Q: The target is primosomal replication protein N, from bacteria.

Target sequence: MNKLQIDGEITFEDQIRHTPSGLVVQRFKIKHKSLQEEANSKKQVGIEVEAIFINRDIRKEIQVGKKGLFMGFMDKKSYKSTQLIFHVTEIKF

Starting minibinder: MSEEDRQMYLFLRSMYRQMKQNVEELAAEIRRLGGGASEAQREELREMRQSFAHHAALFADFLAALN

Predicted structure:
């Protein structure tokens, strides 16, 4: 199972691109901050995740400053990359 | 096929494969639990199947456009 759910704020959106079939490709960054417990102490978590969302239509809510719940899975950016990208399959704004 | 098309193919294929595996794994767990499976788990499986069907259709459309 490779299924992730993270809430966050969109801090960057790339230029929208289209595939040959007309699919809309939206690349953006999600910033997440939370207070978590680890070994009976509180830890402040701050991460920024590079994300990609592909659909038939533009998701207008993918804009800098928007907050949402993002669901999907994690994979490498490319075959040889050590960098990760979050493949977003669903978003609740 | 261009490099952009190849990269998009790999992204869509990865999405298809991972979502299919997630559906199969949750479905198998619900079968193992039988009557012990919760309504929340059954609803999660239905939602995952819908999302998978949607993305499988996107992948199919992309593949058709390459031919």
């Amino acid at each position: 199972m490779n299924k992730l759910q993270i809430d966050g704020e969109i801090t960057f959106e790339d230029q929208i691109r289209h595939t040959p079939s007309g699919l809309v490709v939206q690349r953006f960054k999600i910033k997440h901050k939370s207070l978590q417990e680890e070994a009976n102490s509180k830890k402040q978590v701050g991460i920024e995740v590079e994300a990609i969302f592909i659909n038939r239509d533009i998701r207008k809510e993918i804009q800098v400053g928007k907050k949402g719940l993002f669901m999907g899975f994690m994979d490498k950016k490319s075959y040889k990359s050590t960098q990760l990208i979050f493949h977003v399959t669903e978003i609740k704004f | 096929m261009s490099e952009e098309d190849r990269q998009m193919y790999l992204f869509l294929r990865s999405m298809y494969r991972q979502m299919k595996q997630n559906v199969e794994e949750l479905a198998a767990e619900i079968r193992r639990l039988g009557g012990g499976a919760s309504e929340a788990q059954r609803e999660e499986l239905r939602e995952m199947r819908q999302s998978f069907a949607h993305h499988a259709a996107l992948f199919a459309d992309f593949l058709a456009a390459l031919n």

A: The structures and outcomes here all come from computer models, and none has been checked by experiment.

Q: Is tighter or looser binding predicted after D5E?

A: Looser. D5, in the binder's first helix, rests against P20 in a target loop. Glutamate keeps the charge but is longer, which may suit that spot less well, though the variant cannot be placed reliably enough to tell.

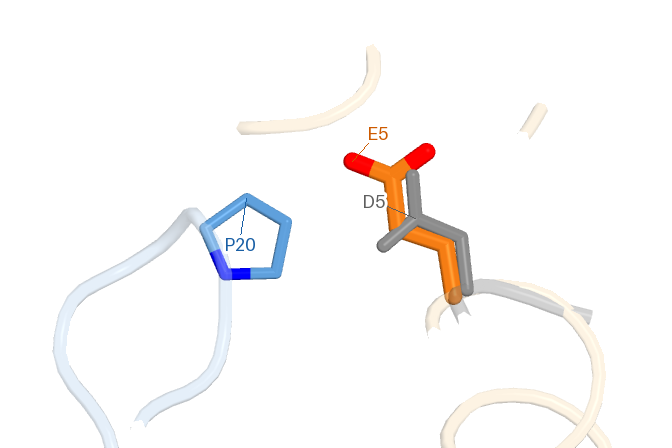
D5E overlaid on the earlier pose near target P20, with the old side chain gray, the new one orange and target residues blue. The close-ups each come from a single predicted structure, whose polar contacts are dashed; a bond that most other predictions lack is treated as absent in the text.

Q: Is predicted binding impaired by F62E?

A: Yes, impaired. F62, in the second helix, lies against the target's L23. The variant's position is uncertain, but a charged carboxylate is probably a poor substitute for a nonpolar ring beside leucine.

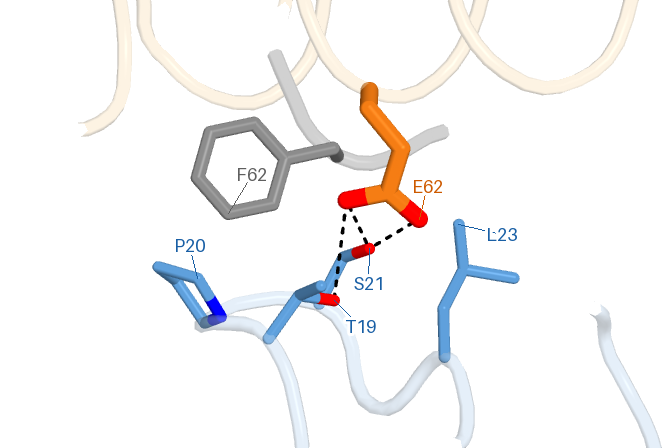
F62E with target T19, P20, S21 and L23.

Q: Is modelled binding diminished in the F62H variant?

A: Yes, diminished, again with no dependable placement. Histidine keeps a ring but is smaller and more polar, so a ring alone seems insufficient beside the target's L23.

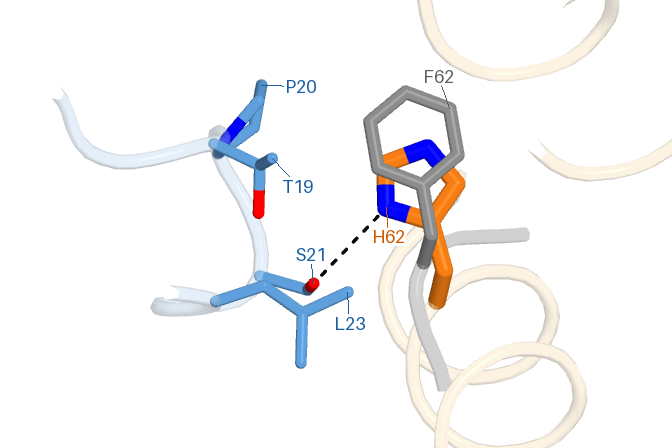
F62H with target T19, P20, S21 and L23.

Q: Might you tell me whether H54T is expected to make a weaker binder?

A: Yes, a much weaker one. H54, in the second helix, hydrogen-bonds to the target's N55. Threonine can form hydrogen bonds too but may be too short here, and no clear binding arrangement emerges.

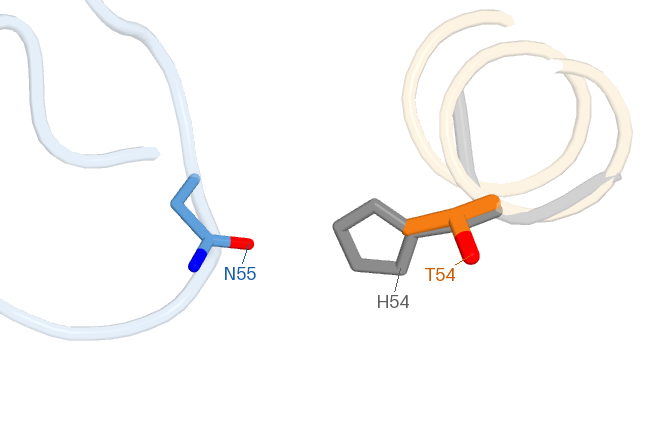
H54T overlaid on the earlier pose near target N55.

Q: Is M15Q deleterious to predicted binding?

A: No, it is advantageous, and the variant becomes the current lead. M15, in the first helix, leans on the target's F73. Glutamine keeps that contact, reaches target T89 and hydrogen-bonds to target H87. A polar tip on a side chain of similar length plausibly suits this mixed surface.

Other contacts shift too. Binder L58 meets target N55, and binder F62 and A65 meet target P20, while binder D5 leaves P20 and D61 fits less closely against target R56.

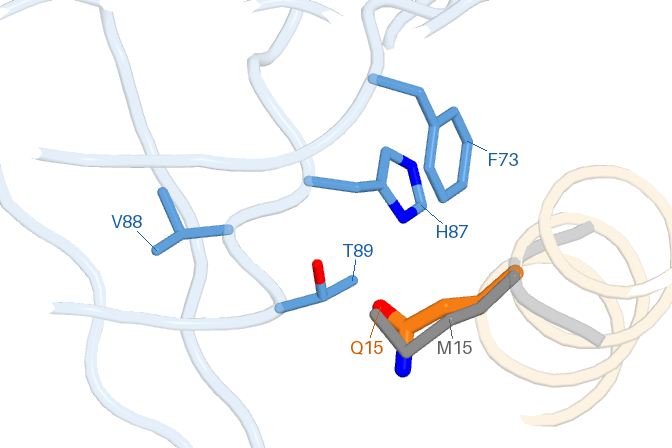
M15Q with target F73, H87, V88 and T89.

Q: Tighter or looser in the model after E44L?

A: Far looser. E44, in the second helix, forms a salt bridge with the target's K3. Leucine has no charge to offer, which may be why the variant finds no convincing position.

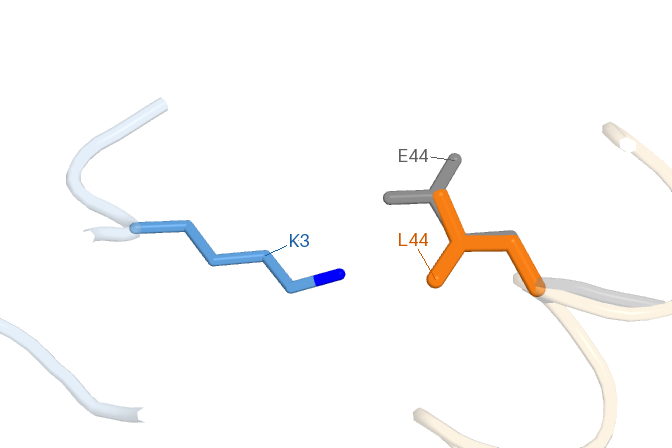
E44L overlaid on the earlier pose near target K3.

Q: Is computed binding impaired by M8D/A40E?

A: Not at all; it's enhanced, and both changes join the current lead. M8, in the first helix, lies against the target's T19 and I54. Aspartate gives up I54, keeps T19 and forms a salt bridge with target R17. Binder D5 also returns to target P20, and binder F11 and L12 gain contact with target I85 and L23, respectively.

Position 40, in the second helix, has no lasting target contact before or after. The new charge pair is a plausible explanation, but neither change is tested alone.

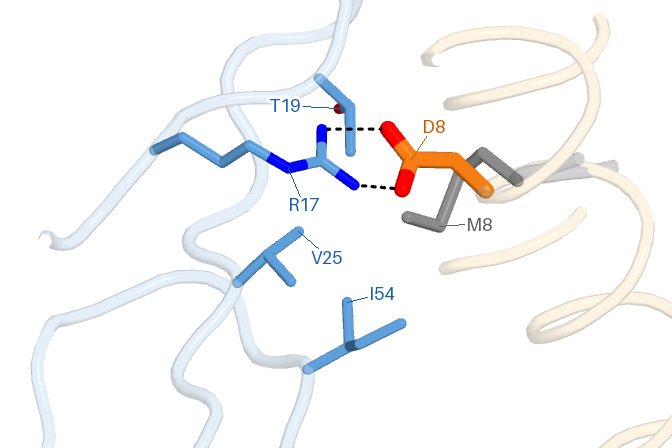
M8D with target R17, T19, V25 and I54.

Q: Is predicted binding diminished in the S14A/H55L variant?

A: Yes, greatly, and its placement is unreliable. S14, in the first helix, hydrogen-bonds to the target's D75. H55, in the second, sits against target T89 and hydrogen-bonds to its backbone. Neither new side chain can make such bonds, though either loss could be the costly one.

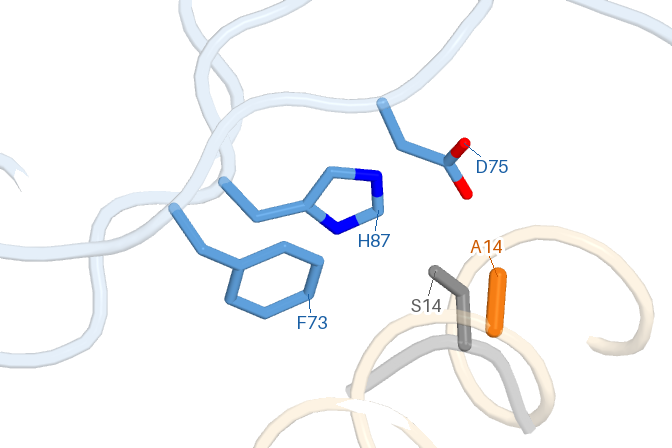
S14A overlaid on the earlier pose near target F73, D75 and H87.

Q: Would F11N make a weaker binder, according to the predictions?

A: Not weaker; stronger, in fact, so it enters the current lead. F11, in the first helix, contacts the target's I52, I85 and H87. Asparagine keeps I52 and H87 and lets go of I85. The contacts don't explain the gain, though a compact, neutral side chain may fit more easily.

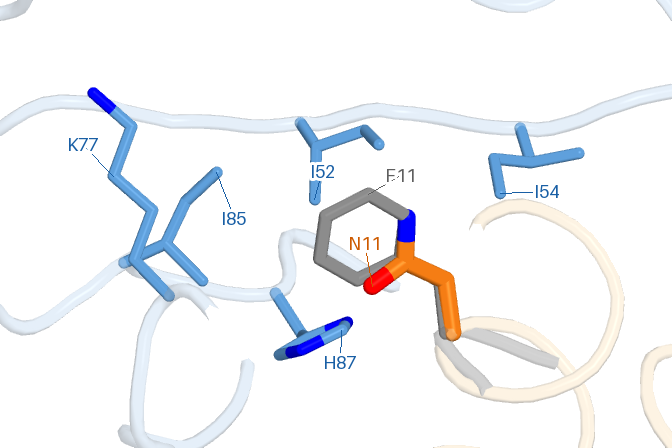
F11N with target I52, I54, K77, I85 and H87.

Q: Is N11E deleterious to modelled binding?

A: Yes, deleterious. Glutamate keeps asparagine's contacts with the target's I52 and H87 and even adds a salt bridge to target R27. Perhaps holding a charge beside the nonpolar I52 costs more than that bridge repays.

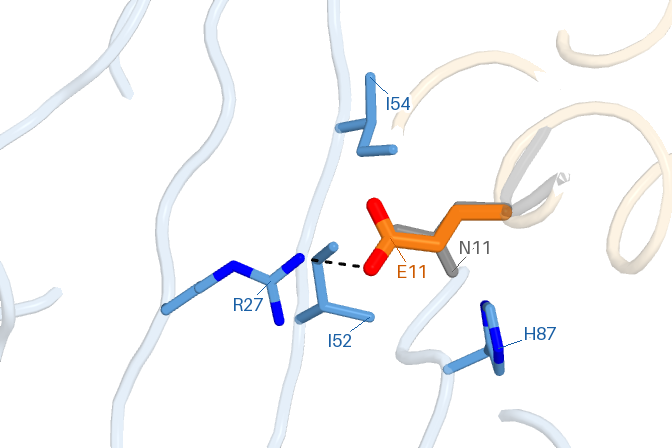
N11E with target R27, I52, I54 and H87.

Q: Should we expect tighter or looser binding after A65N?

A: Neither, really, and the current lead stays. A65, near the end of the second helix, touches the target's P20 and S21. Asparagine keeps only S21, while binder S51 gains a hydrogen bond to target E90. These differences may offset each other.

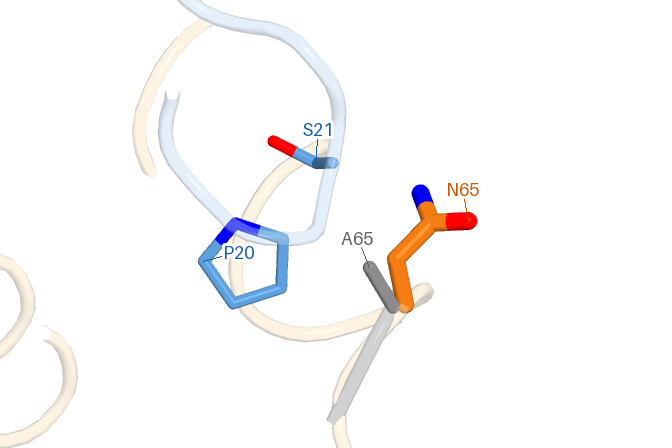
A65N with target P20 and S21.

Q: Does M19F impair predicted binding?

A: Yes, severely. In the first helix, phenylalanine lies against the target's T89 just as methionine does. Farther along, however, binder N22 loses its contact with target M1 and its hydrogen bond to the N2 backbone, and binder E25 loses its bond to the M1 backbone. The bulkier, stiffer ring may ease the helix away from the target's N-terminus.

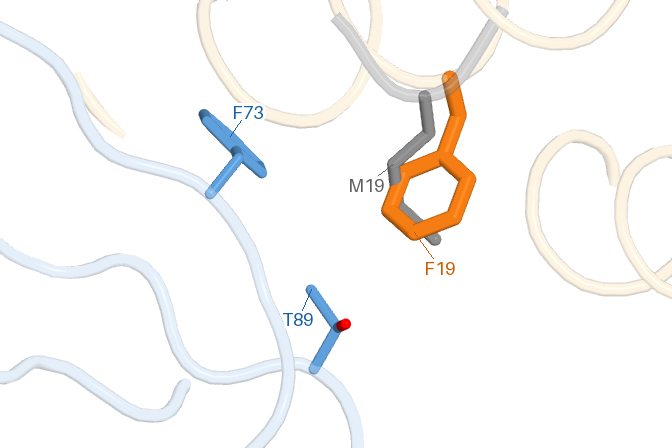
M19F with target F73 and T89.

Q: Is computed binding diminished in the N11Y/A65G variant?

A: Yes, sharply, with no trustworthy placement. Tyrosine restores a large ring where asparagine meets the target's I52 and H87. Glycine removes the methyl group that touches target P20 and S21, and it tends to destabilize helices. Either change or both could be responsible.

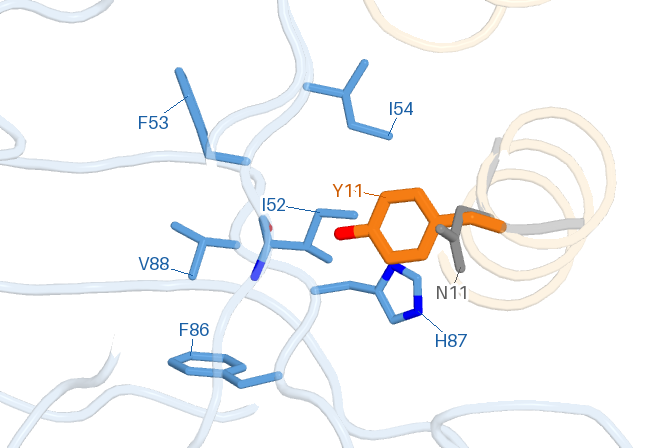
N11Y overlaid on the earlier pose near target I52, F53, I54, F86, H87 and V88.

Q: I wonder whether F62T is predicted to weaken the binder.

A: Yes, it is. In the current lead, F62 covers the target's T19 and P20. Threonine only grazes target S21 and L23, and binder A65 loses target P20 as well. Together with the glutamate and histidine results, this suggests a need for a large nonpolar side chain.

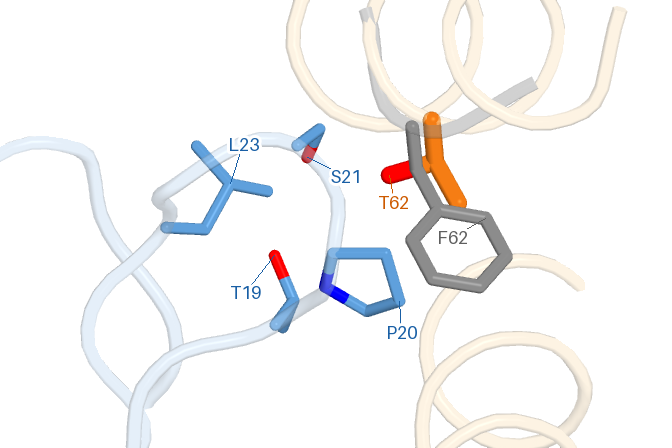
F62T with target T19, P20, S21 and L23.

Q: Is L12A/E25D deleterious in the model?

A: Yes, highly deleterious to binding. Both positions are in the first helix. L12 nestles against the target's L23 and I54, whereas alanine merely brushes I54. Aspartate at 25 keeps glutamate's contact with target M1, including the backbone hydrogen bond.

New contacts between binder D5 and target R17, binder Q15 and target I54, and binder S51 and target E90 don't compensate. The lost leucine is the likelier cause, but the two changes are not separated.

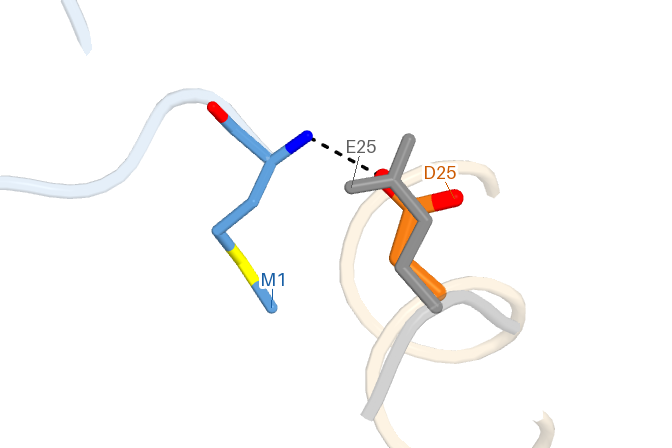
E25D with target M1.

Q: Tighter or looser predicted binding after L12F/F62M?

A: Much looser, and the arrangement becomes uncertain. Phenylalanine may crowd the space leucine fills beside the target's L23 and I54, while methionine may cover target T19 and P20 less well than a flat ring. Keeping both positions hydrophobic is apparently not enough, though the blame cannot be divided.

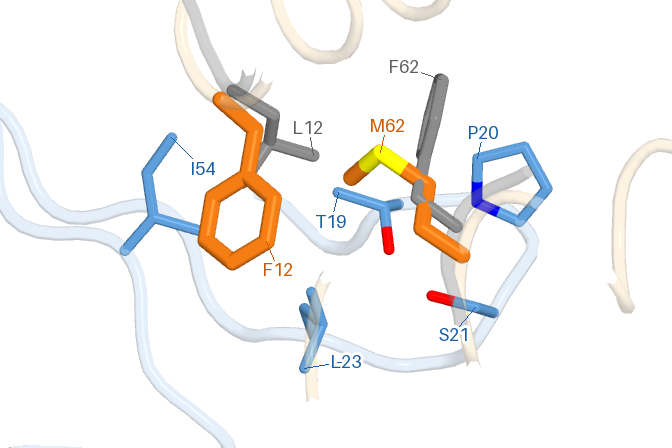
F62M and L12F with target T19, P20, S21, L23 and I54.

Q: Is modelled binding impaired by N22Y?

A: Yes, badly. N22, in the first helix, touches the target's M1 and hydrogen-bonds to the N2 backbone. Tyrosine keeps M1 but trades that bond for contact and a hydrogen bond with target K3, while binder Q7 meets target S78. Binder Q18 loses its hydrogen bond to N2, and binder E25 loses M1 altogether. The large ring seems to disrupt the polar network around the target's N-terminus.

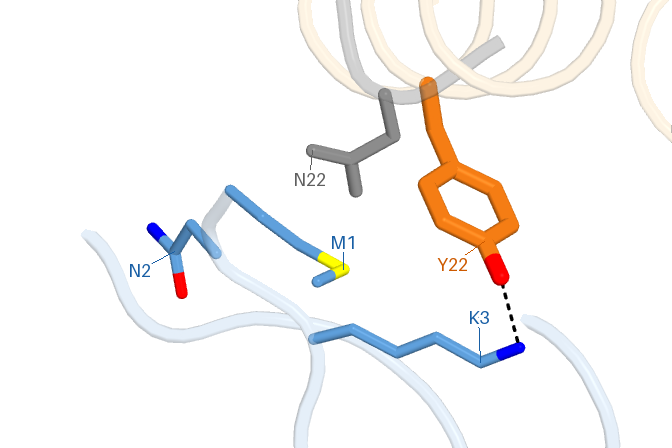
N22Y with target M1, N2 and K3.

Q: Is predicted binding diminished in the A57K variant?

A: No, it is essentially undiminished, and the current lead stays. Alanine and lysine at this second-helix position both just skim the target's R56, probably too lightly for the added charge to matter.

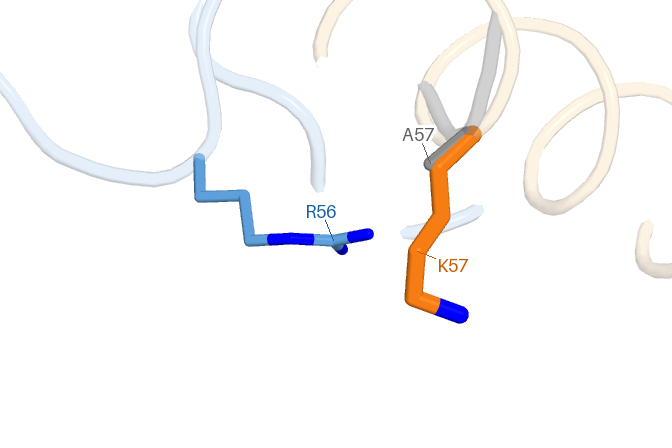
A57K with target R56.

Q: Which design comes out best overall?

A: The one carrying M8D/F11N/M15Q/A40E, which is predicted to bind far better than the start and has a confidently modelled interface.

Final sequence: MSEEDRQDYLNLRSQYRQMKQNVEELAAEIRRLGGGASEEQREELREMRQSFAHHAALFADFLAALN

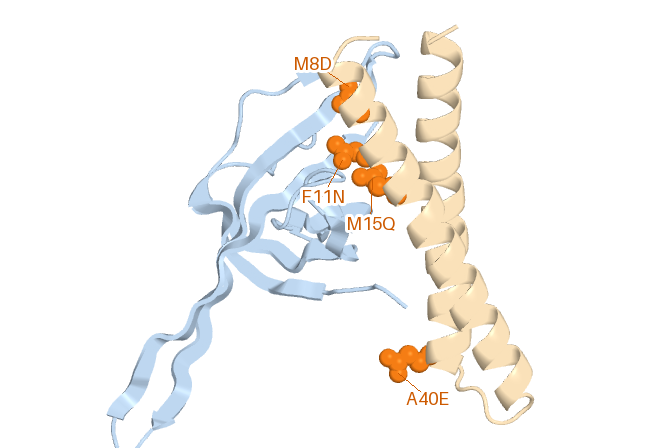
The whole final complex, with the target pale blue, the binder pale orange and the side chains that differ from the start as orange spheres.

Q: What does this target want from a binder?

A: Along the first helix, the predictions favor neutral polar side chains facing the target's strands: asparagine at 11, beside I52 and H87, and glutamine at 15, against F73 and hydrogen-bonded to H87. They favor acids opposite the target's basic residues at binder E44, facing K3, and probably D8, facing R17, although an acid at 11 fares worse despite its salt bridge.

They also favor keeping binder F62 large and nonpolar over the target's T19 and P20, H54 bonded to target N55, and Q18, N22 and E25 holding the target's N-terminus. Binder L12, S14 and H55 look worth retaining, though that evidence comes only from paired changes. Position 57 tolerates lysine, and 65 tolerates asparagine.

The changes to avoid, by these predictions, are lengthening the binder's D5, shortening H54, removing the charge at 44, making 62 smaller or polar, and placing bulky rings at 19 or 22.